# Swapping residues in an antibody against Cgl0243

The target was the nucleoid-associated protein Cgl0243/cg0297 from Corynebacterium glutamicum.

Target sequence: MTQPDMSQILAQAQQMQAQLQAAQQEILATTVVGNAGNGLVTVTMAGNGEVSAVTVDPKVVDPEDVETLQDLLLGAFKDAHNKVANVAEEKMGPLSQGMGGLF

Starting antibody Fv, with heavy (H:) and light (L:) chains each numbered sequentially: VH: QVQLVQSGGEVKKPGASVKVSCKASGYTFTDYIISWVRQAPGQGLEWMGWINPKNGISKYAQKVQGRVSMTIDTHTSTANMELRSLRSDDTAVYYCAKGGDDGGSFGSPLNLSVWGQGTTVTVSS VL: DVVMTQSPLSLPVTLGQPASISCRSSQSLQIGIYPQPLSWFQQRPGQSPRRLIYKASTRDSGVPDRFSGSGSGTDFTLKISRVEAEDVGVYYCMQSLFFPVTFGGGTKVEIK

In silico complex, binder last:
């Protein structure tokens, strides 16, 4: 029994490489907004993790309670990171399956 | 201790075939791919392809497409690479390498964490 | 194919001095915020390659801390903070994101 025609397998891999590059660009072009406290603190993040904006509601700017602001900031950054990671998984998941589960 | 032990060196004539074996130990053989890499005398590293021991799926570099077969024997934890229709420019040291790293990146399975000792294949008239 | 370009091709260094090797990828290796699949290998004379660095900056087990990797996207660097005699050999970068897997051309480190 001979191996499958490897030229067909390589053509499929080359098509998947173009799809990988397209997914890479789609993820990079994504912008997400991380959120804490139902909008009290937000973080705007690009798909490569670059942060472009932070918003803080004046209600949480309290010199006598800096800890709450710090927790909200941390939460908003974590939420933004999770959203970018989810976008990457959505775009990469089909490609991983097509490559025999390598990703 | 992860270890890949390859078969001994070979001298072949043009047009012949060679089969290089790679016996793995010290890890769960079916959890990681095996890649094959070669190095011509005085030259850099050239990736030839990989095989996944779990399902037998393989992918080959275009330069060796049609002349190479990679196979797995899970009973003996051995990967084999056969290169057919040998030419003088196939003279090289052939390495097997265990895939993987501690994860977290796209492409982690294709990393080359542990290498065999190499098998010298000389193709001459 | 993704081309990995290393510089310099030959790097004579004085013992105890730093060394730096550059690797440039023809395609960005960045997928979102995930670690980038760029690895560095050392091949001592007469030996098999040994992985030093993976995910651009993570040192492999047993690799001395004088080796460090950095960089992102298309530009990556391997640094040796103080070169020792045992560091002689050829160093290769490798990308493992795009098919086929590709290596840099190598950088030969020698002691002056």
């Amino acid at each position: 029994m001979t191996q499958p025609d490897m030229s067909q397998i390589l053509a499929q891999a080359q098509q998947m490489q173009a799809q990988l590059q397209a997914a890479q660009q789609e993820i990079l072009a994504t912008t997400v907004v991380g959120n804490a406290g139902n909008g009290l603190v937000t973080v705007t993040m690009a798909g490569n993790g670059e942060v472009s904006a932070v918003t803080v509601d004046p209600k949480v700017v309290d010199p006598e309670d800096v800890e709450t602001l710090q927790d909200l900031l941390l939460g908003a950054f974590k939420d933004a990171h999770n959203k970018v990671a989810n976008v990457a998984e959505e775009k990469m998941g089909p490609l991983s399956q097509g490559m025999g589960g390598l990703f | 201790q992860v270890q890949l032990v390859q078969s001994g060196g070979e001298v072949k004539k043009p047009g012949a075939s060679v089969k290089v074996s790679c016996k793995a130990s010290g890890y769960t053989f079916t959890d990681y791919i095996i890649s094959w890499v070669r190095q011509a005398p005085g030259q850099g590293l050239e990736w030839m392809g990989w095989i996944n021991p779990k399902n037998g799926i393989s992918k080959y570099a275009q330069k060796v497409q049609g002349r190479v077969s990679m196979t797995i024997d899970t009973h003996t934890s051995t990967a084999n690479m056969e290169l057919r229709s040998l030419r003088s420019d196939d003279t090289a040291v052939y390495y097997c390498a265990k895939g993987g790293d501690d994860g977290g990146s796209f492409g982690s399975p294709l990393n080359l964490s542990v290498w065999g000792q190499g098998t010298t294949v000389t193709v001459s008239s | 194919d993704v081309v990995m370009t290393q510089s310099p091709l030959s790097l004579p260094v004085t013992l105890g001095q730093p060394a730096s090797i550059s690797c440039r990828s023809s395609q960005s290796l960045q997928i979102g915020i995930y670690p980038q699949p760029l690895s560095w290998f050392q091949q001592r004379p007469g030996q098999s390659p040994r992985r030093l660095i993976y995910k651009a900056s993570t040192r492999d087990s047993g690799v001395p801390d004088r080796f460090s990797g950095s960089g992102s996207g298309t530009d990556f660097t391997l640094k040796i903070s103080r070169v020792e005699a045992e560091d002689v050999g050829v160093y290769y970068c490798m990308q493992s994101l795009f098919f086929p897997v590709t290596f840099g051309g190598g950088t030969k480190v020698e002691i002056k």

All structures and binding changes here were computed, not measured, and reflect how a structure prediction model judged each variant's interface.

## The light chain's first loop

The first design, L:p.Tyr34Leu, was predicted to bind better. In CDR-L1, L:Tyr34 had rested against target Ala88 and hydrogen-bonded to Glu89. Leucine gave up that bond but packed against Ala85, Ala88 and Glu89, suggesting that this alanine-rich helix face suited a compact hydrophobic group. The pose also shifted, adding CDR-H3 contacts while costing some with target Gln17 and Gln24. This design became the template for further swaps.

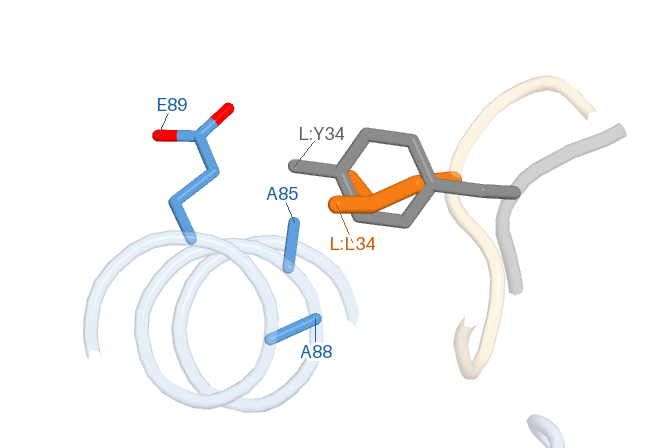
L:p.Tyr34Leu beside target Ala85, Ala88 and Glu89, with the old side chain gray, the new one orange and the target blue. Each close-up shows one of several predicted models, with close polar atoms joined by dashes; the text counts only contacts that most of the models share.

Pairing H:p.Pro109Lys with L:p.Ile33Val strengthened the modelled interaction. In CDR-H3, proline had touched target Phe103, whereas lysine found no steady partner here. In CDR-L1, valine kept isoleucine's packing against His81, Val84 and Ala85, though not Asn48. These contacts did not explain the gain, and neither swap was tested alone. Both entered the template.

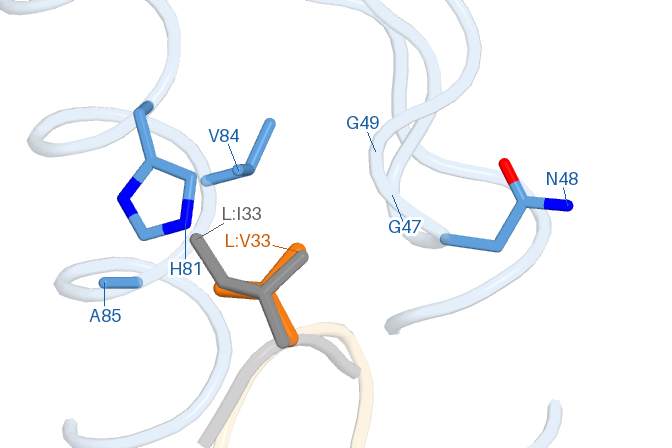
L:p.Ile33Val near target Asn48, His81, Val84 and Ala85.

With L:p.Ile31Gly, the design came out far behind in the prediction. L:Ile31 had leaned on target Met92, and the variant could not be placed confidently. Glycine probably both removed a hydrophobic contact and loosened the loop.

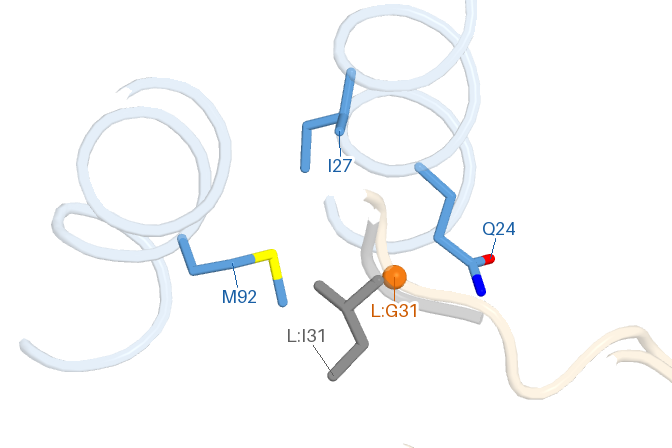
L:p.Ile31Gly, overlaid on the template's pose, near target Gln24, Ile27 and Met92.

L:p.Val33Asn was predicted to bind much worse, and no reliable pose emerged. Isoleucine and valine had both fitted against target His81, Val84 and Ala85. Asparagine is close to valine in size but polar, so its amide may have been costly to bury there.

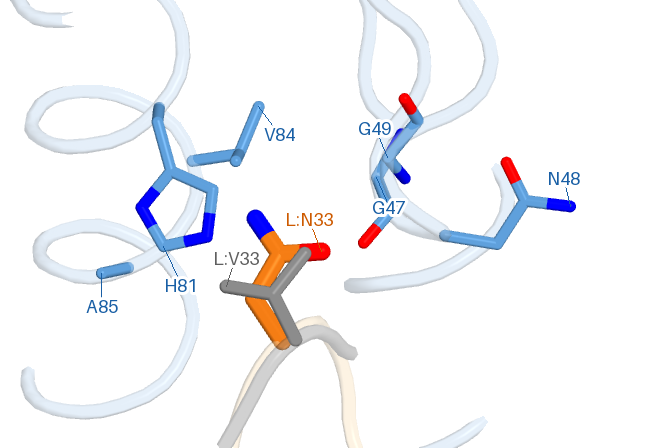
L:p.Val33Asn, overlaid on the template's pose, near target His81, Val84 and Ala85.

The modelled interaction got far weaker with L:p.Leu34Ile. Leucine's packing on target Ala85, Ala88 and Glu89 gave way to an uncertain placement. Unlike leucine and tyrosine, isoleucine branches right beside the backbone, which may have strained the loop or misdirected the side chain.

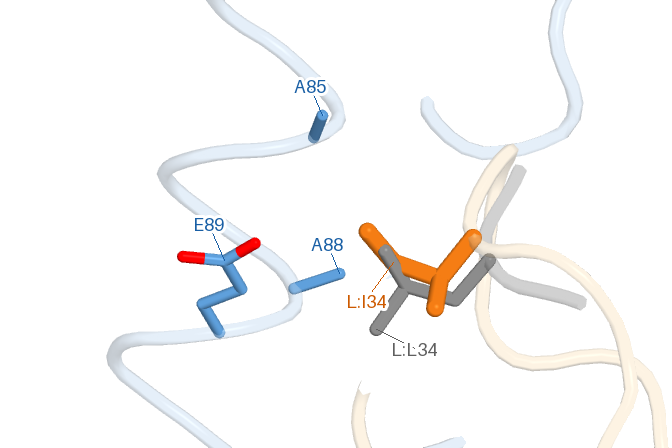
L:p.Leu34Ile beside target Ala85, Ala88 and Glu89.

## The third loops and their neighbours

A design combining H:p.Ile57Glu, H:p.Ser105Lys and L:p.Phe98Tyr came out ahead in the prediction. In CDR-H3, H:Ser105 had lacked a steady contact, but lysine reached target Glu89 and formed a salt bridge. Neighbouring H:Phe106 also gained packing on Glu89. In CDR-L3, tyrosine preserved phenylalanine's contacts with Gln17, Leu20 and Gln21, adding packing and a hydrogen bond to Gln24. H:Glu57, in CDR-H2, only grazed Gly100, where isoleucine had had no lasting partner.

The new polar pairings were plausible sources of the gain, though no swap was isolated. All three were carried into the template.

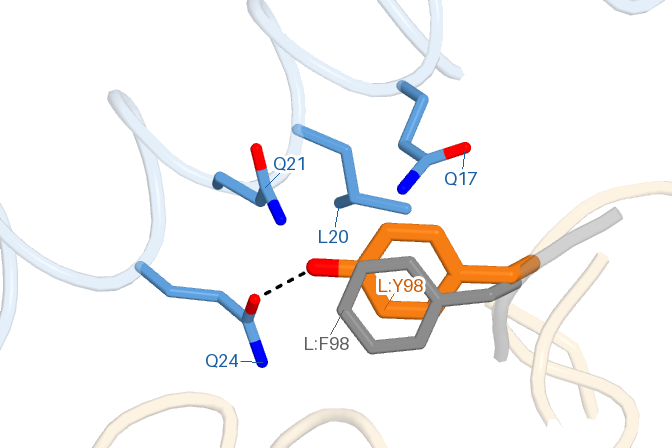
L:p.Phe98Tyr among target Gln17, Leu20, Gln21 and Gln24.

Together, H:p.Gly104Glu, H:p.Phe106Thr and L:p.Leu29Gln made the modelled interaction much weaker, leaving the pose unresolved. H:Gly104 and L:Leu29 had made little or no contact. H:Phe106, however, had packed against target Glu89, Met92, Ser96 and Phe103, with a backbone hydrogen bond to Phe103. Threonine could hardly cover that surface, making the lost ring a likely but unproven cause.

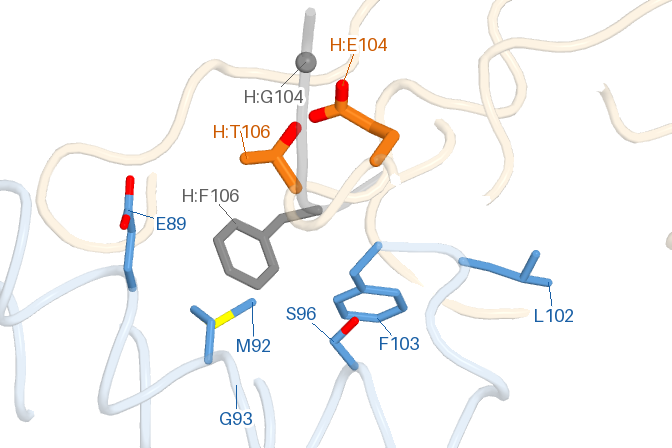
H:p.Phe106Thr and H:p.Gly104Glu, overlaid on the template's pose, near target Glu89, Met92, Ser96 and Phe103.

## The light chain's second loop

L:p.Asp60Ala was predicted to bind far worse. Neither side chain at this CDR-L2 position touched the target steadily, yet the pose moved and framework residue H:Gln65 lost target Met6 and Ile9. The effect was presumably indirect, and local contacts did not account for it.

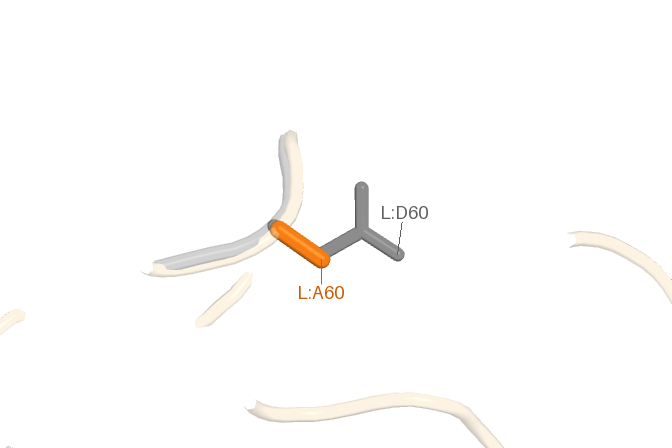
L:p.Asp60Ala, with the old binder overlaid on the new pose and no target residue close enough to draw.

## CDR-H3 and the target's tail

H:p.Leu110Val left the modelled interaction about the same. Both side chains merely brushed Leu102, in the target's C-terminal loop. H:Ser108 and H:Lys109 gained hydrogen bonds to its backbone and L:Phe99 packed against it, while H:Trp50 lost hold of it and contacts with Met6 and Ser96 also went. These changes may have cancelled out, and the template was retained.

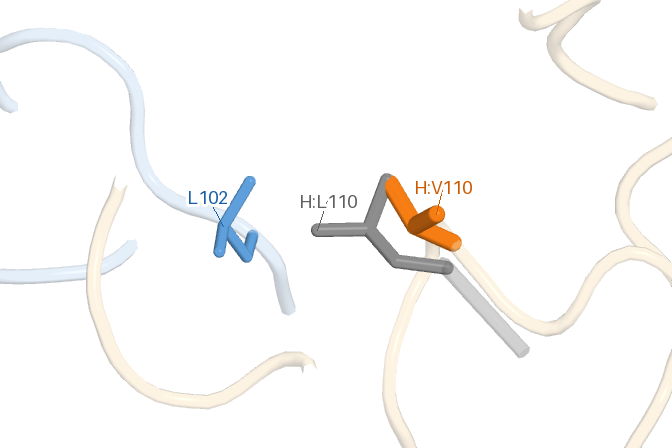
H:p.Leu110Val beside target Leu102.

The H:p.Gly107Arg design came out behind in the prediction. Glycine had lightly touched target Leu102 and Phe103, and arginine only skimmed Phe103. A long, charged side chain apparently offered little to this hydrophobic tail.

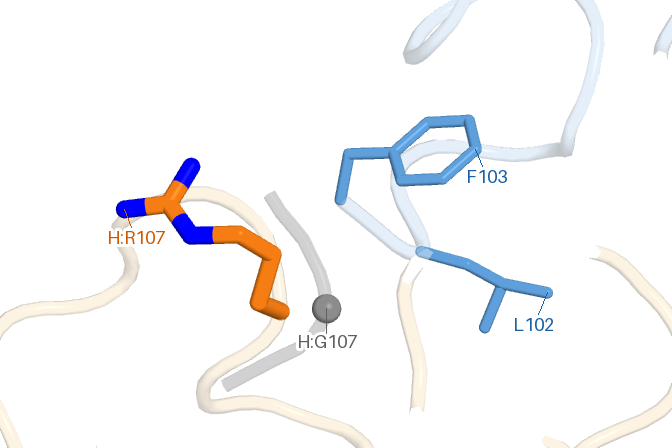
H:p.Gly107Arg near target Leu102 and Phe103.

Combining H:p.Phe106Val, H:p.Gly107Leu and L:p.Leu34Ile was predicted to weaken binding greatly, and gave no trustworthy pose. The design replaced the ring against target Met92 and Phe103, added bulk near Leu102 and altered the side chain facing Ala85 and Ala88. Since L:p.Leu34Ile alone had already caused a large drop, little could be inferred about the heavy-chain swaps.

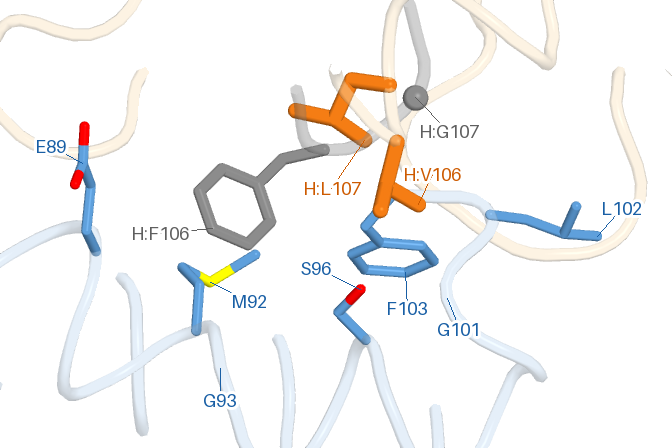
H:p.Phe106Val and H:p.Gly107Leu, overlaid on the template's pose, near target Met92, Leu102 and Phe103.

With H:p.Gly107Met, the modelled interaction got weaker. Methionine kept none of glycine's glancing contact with target Leu102 and Phe103, and H:Gln65 lost Met6. With both charged and hydrophobic replacements behind, glycine's small size or backbone freedom seemed to be what mattered.

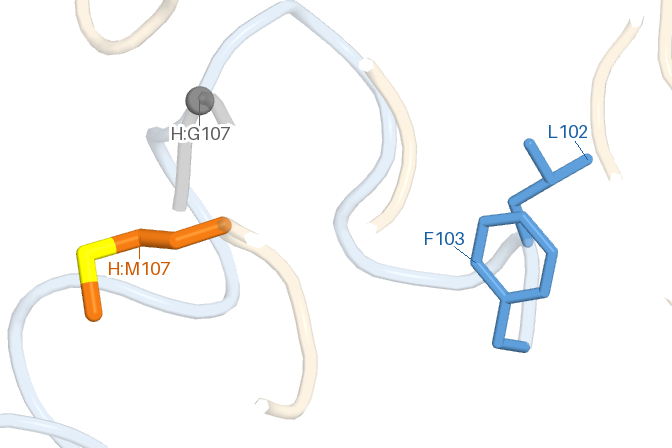
H:p.Gly107Met near target Leu102 and Phe103.

## The edges of the interface

H:p.Gly103Asp plus L:p.Leu29Gln came out roughly level in the prediction, so the template stayed. Aspartate, like glycine, had no steady contact from its place in CDR-H3, and glutamine grazed target Gln24 as leucine had. H:Lys109 lost the packing on Leu102 seen in the template. This tolerance suggested that L:p.Leu29Gln had not driven the earlier drop with H:p.Gly104Glu and H:p.Phe106Thr.

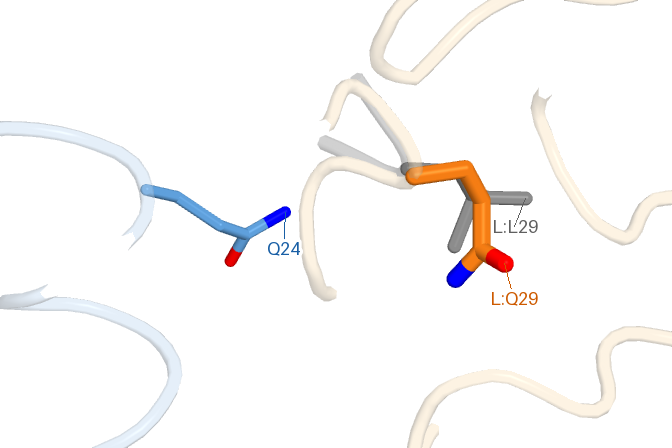
L:p.Leu29Gln beside target Gln24.

The CDR-L1 combination of L:p.Gln27Thr, L:p.Leu29Arg and L:p.Ile31Phe fell far behind in the prediction and could not be positioned reliably. L:Gln27 had hydrogen-bonded to target Gln21, L:Leu29 had brushed Gln24, and L:Ile31 had packed on Met92. Threonine may have been too short or phenylalanine too bulky, but the three effects could not be separated.

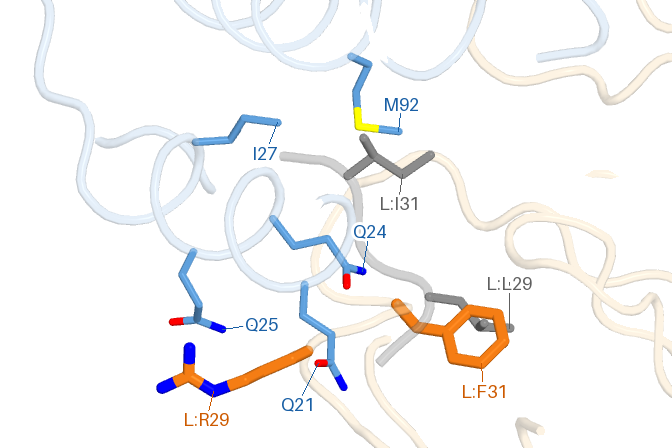
L:p.Ile31Phe and L:p.Leu29Arg, overlaid on the template's pose, near target Gln21, Gln24 and Met92.

H:p.Lys59Pro with L:p.Gly32Pro was predicted to bind much worse, with the pose left in doubt. H:Lys59, in CDR-H2, had only skirted target Met99, and L:Gly32 had just reached Ile27 and Gly47. Proline restricts the backbone and removes its hydrogen-bond donor, so either swap might have distorted its loop.

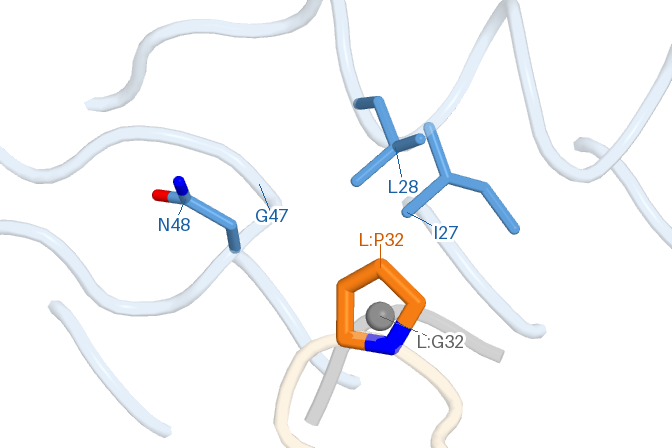
L:p.Gly32Pro near target Ile27, Leu28, Gly47 and Asn48.

## What this target wants from a binder

The best design overall was the sixth, carrying H:p.Ile57Glu, H:p.Ser105Lys, H:p.Pro109Lys, L:p.Ile33Val, L:p.Tyr34Leu and L:p.Phe98Tyr. It was predicted to bind far better than the starting antibody, with moderate confidence in its interface. In its model, H:Lys109 did reach the target's tail, hydrogen-bonding to the Gly101 backbone and packing on Leu102, and L:Val33 touched Asn48.

Final sequence: VH: QVQLVQSGGEVKKPGASVKVSCKASGYTFTDYIISWVRQAPGQGLEWMGWINPKNGESKYAQKVQGRVSMTIDTHTSTANMELRSLRSDDTAVYYCAKGGDDGGKFGSKLNLSVWGQGTTVTVSS VL: DVVMTQSPLSLPVTLGQPASISCRSSQSLQIGVLPQPLSWFQQRPGQSPRRLIYKASTRDSGVPDRFSGSGSGTDFTLKISRVEAEDVGVYYCMQSLYFPVTFGGGTKVEIK

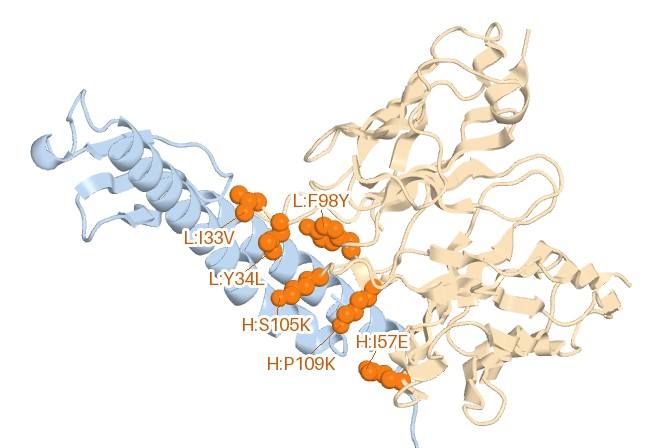
The final complex, with the target pale blue, the binder pale orange and side chains that differ from the start as orange spheres.

The predictions favored aliphatic side chains of particular shapes along the target helix from His81 to Met92: L:Val33 against His81, Val84 and Ala85, L:Leu34 against Ala85 and Ala88, and L:Ile31 against Met92. The best design also had a positive charge, H:Lys105, facing Glu89, and an aromatic ring, H:Phe106, spanning Met92 and Phe103. On the glutamine-rich helix, L:Tyr98 combined packing on Leu20 with a hydrogen bond to Gln24. Support for those three choices came only from combined swaps.

The predictions favored keeping H:Gly107 and L:Asp60 despite their little or no contact, while H:Gly103, H:Leu110 and L:Leu29 appeared more forgiving. They argued against glycine in place of L:Ile31, a polar amide in place of L:Val33, branching beside the backbone in place of L:Leu34, and the paired prolines in CDR-H2 and CDR-L1.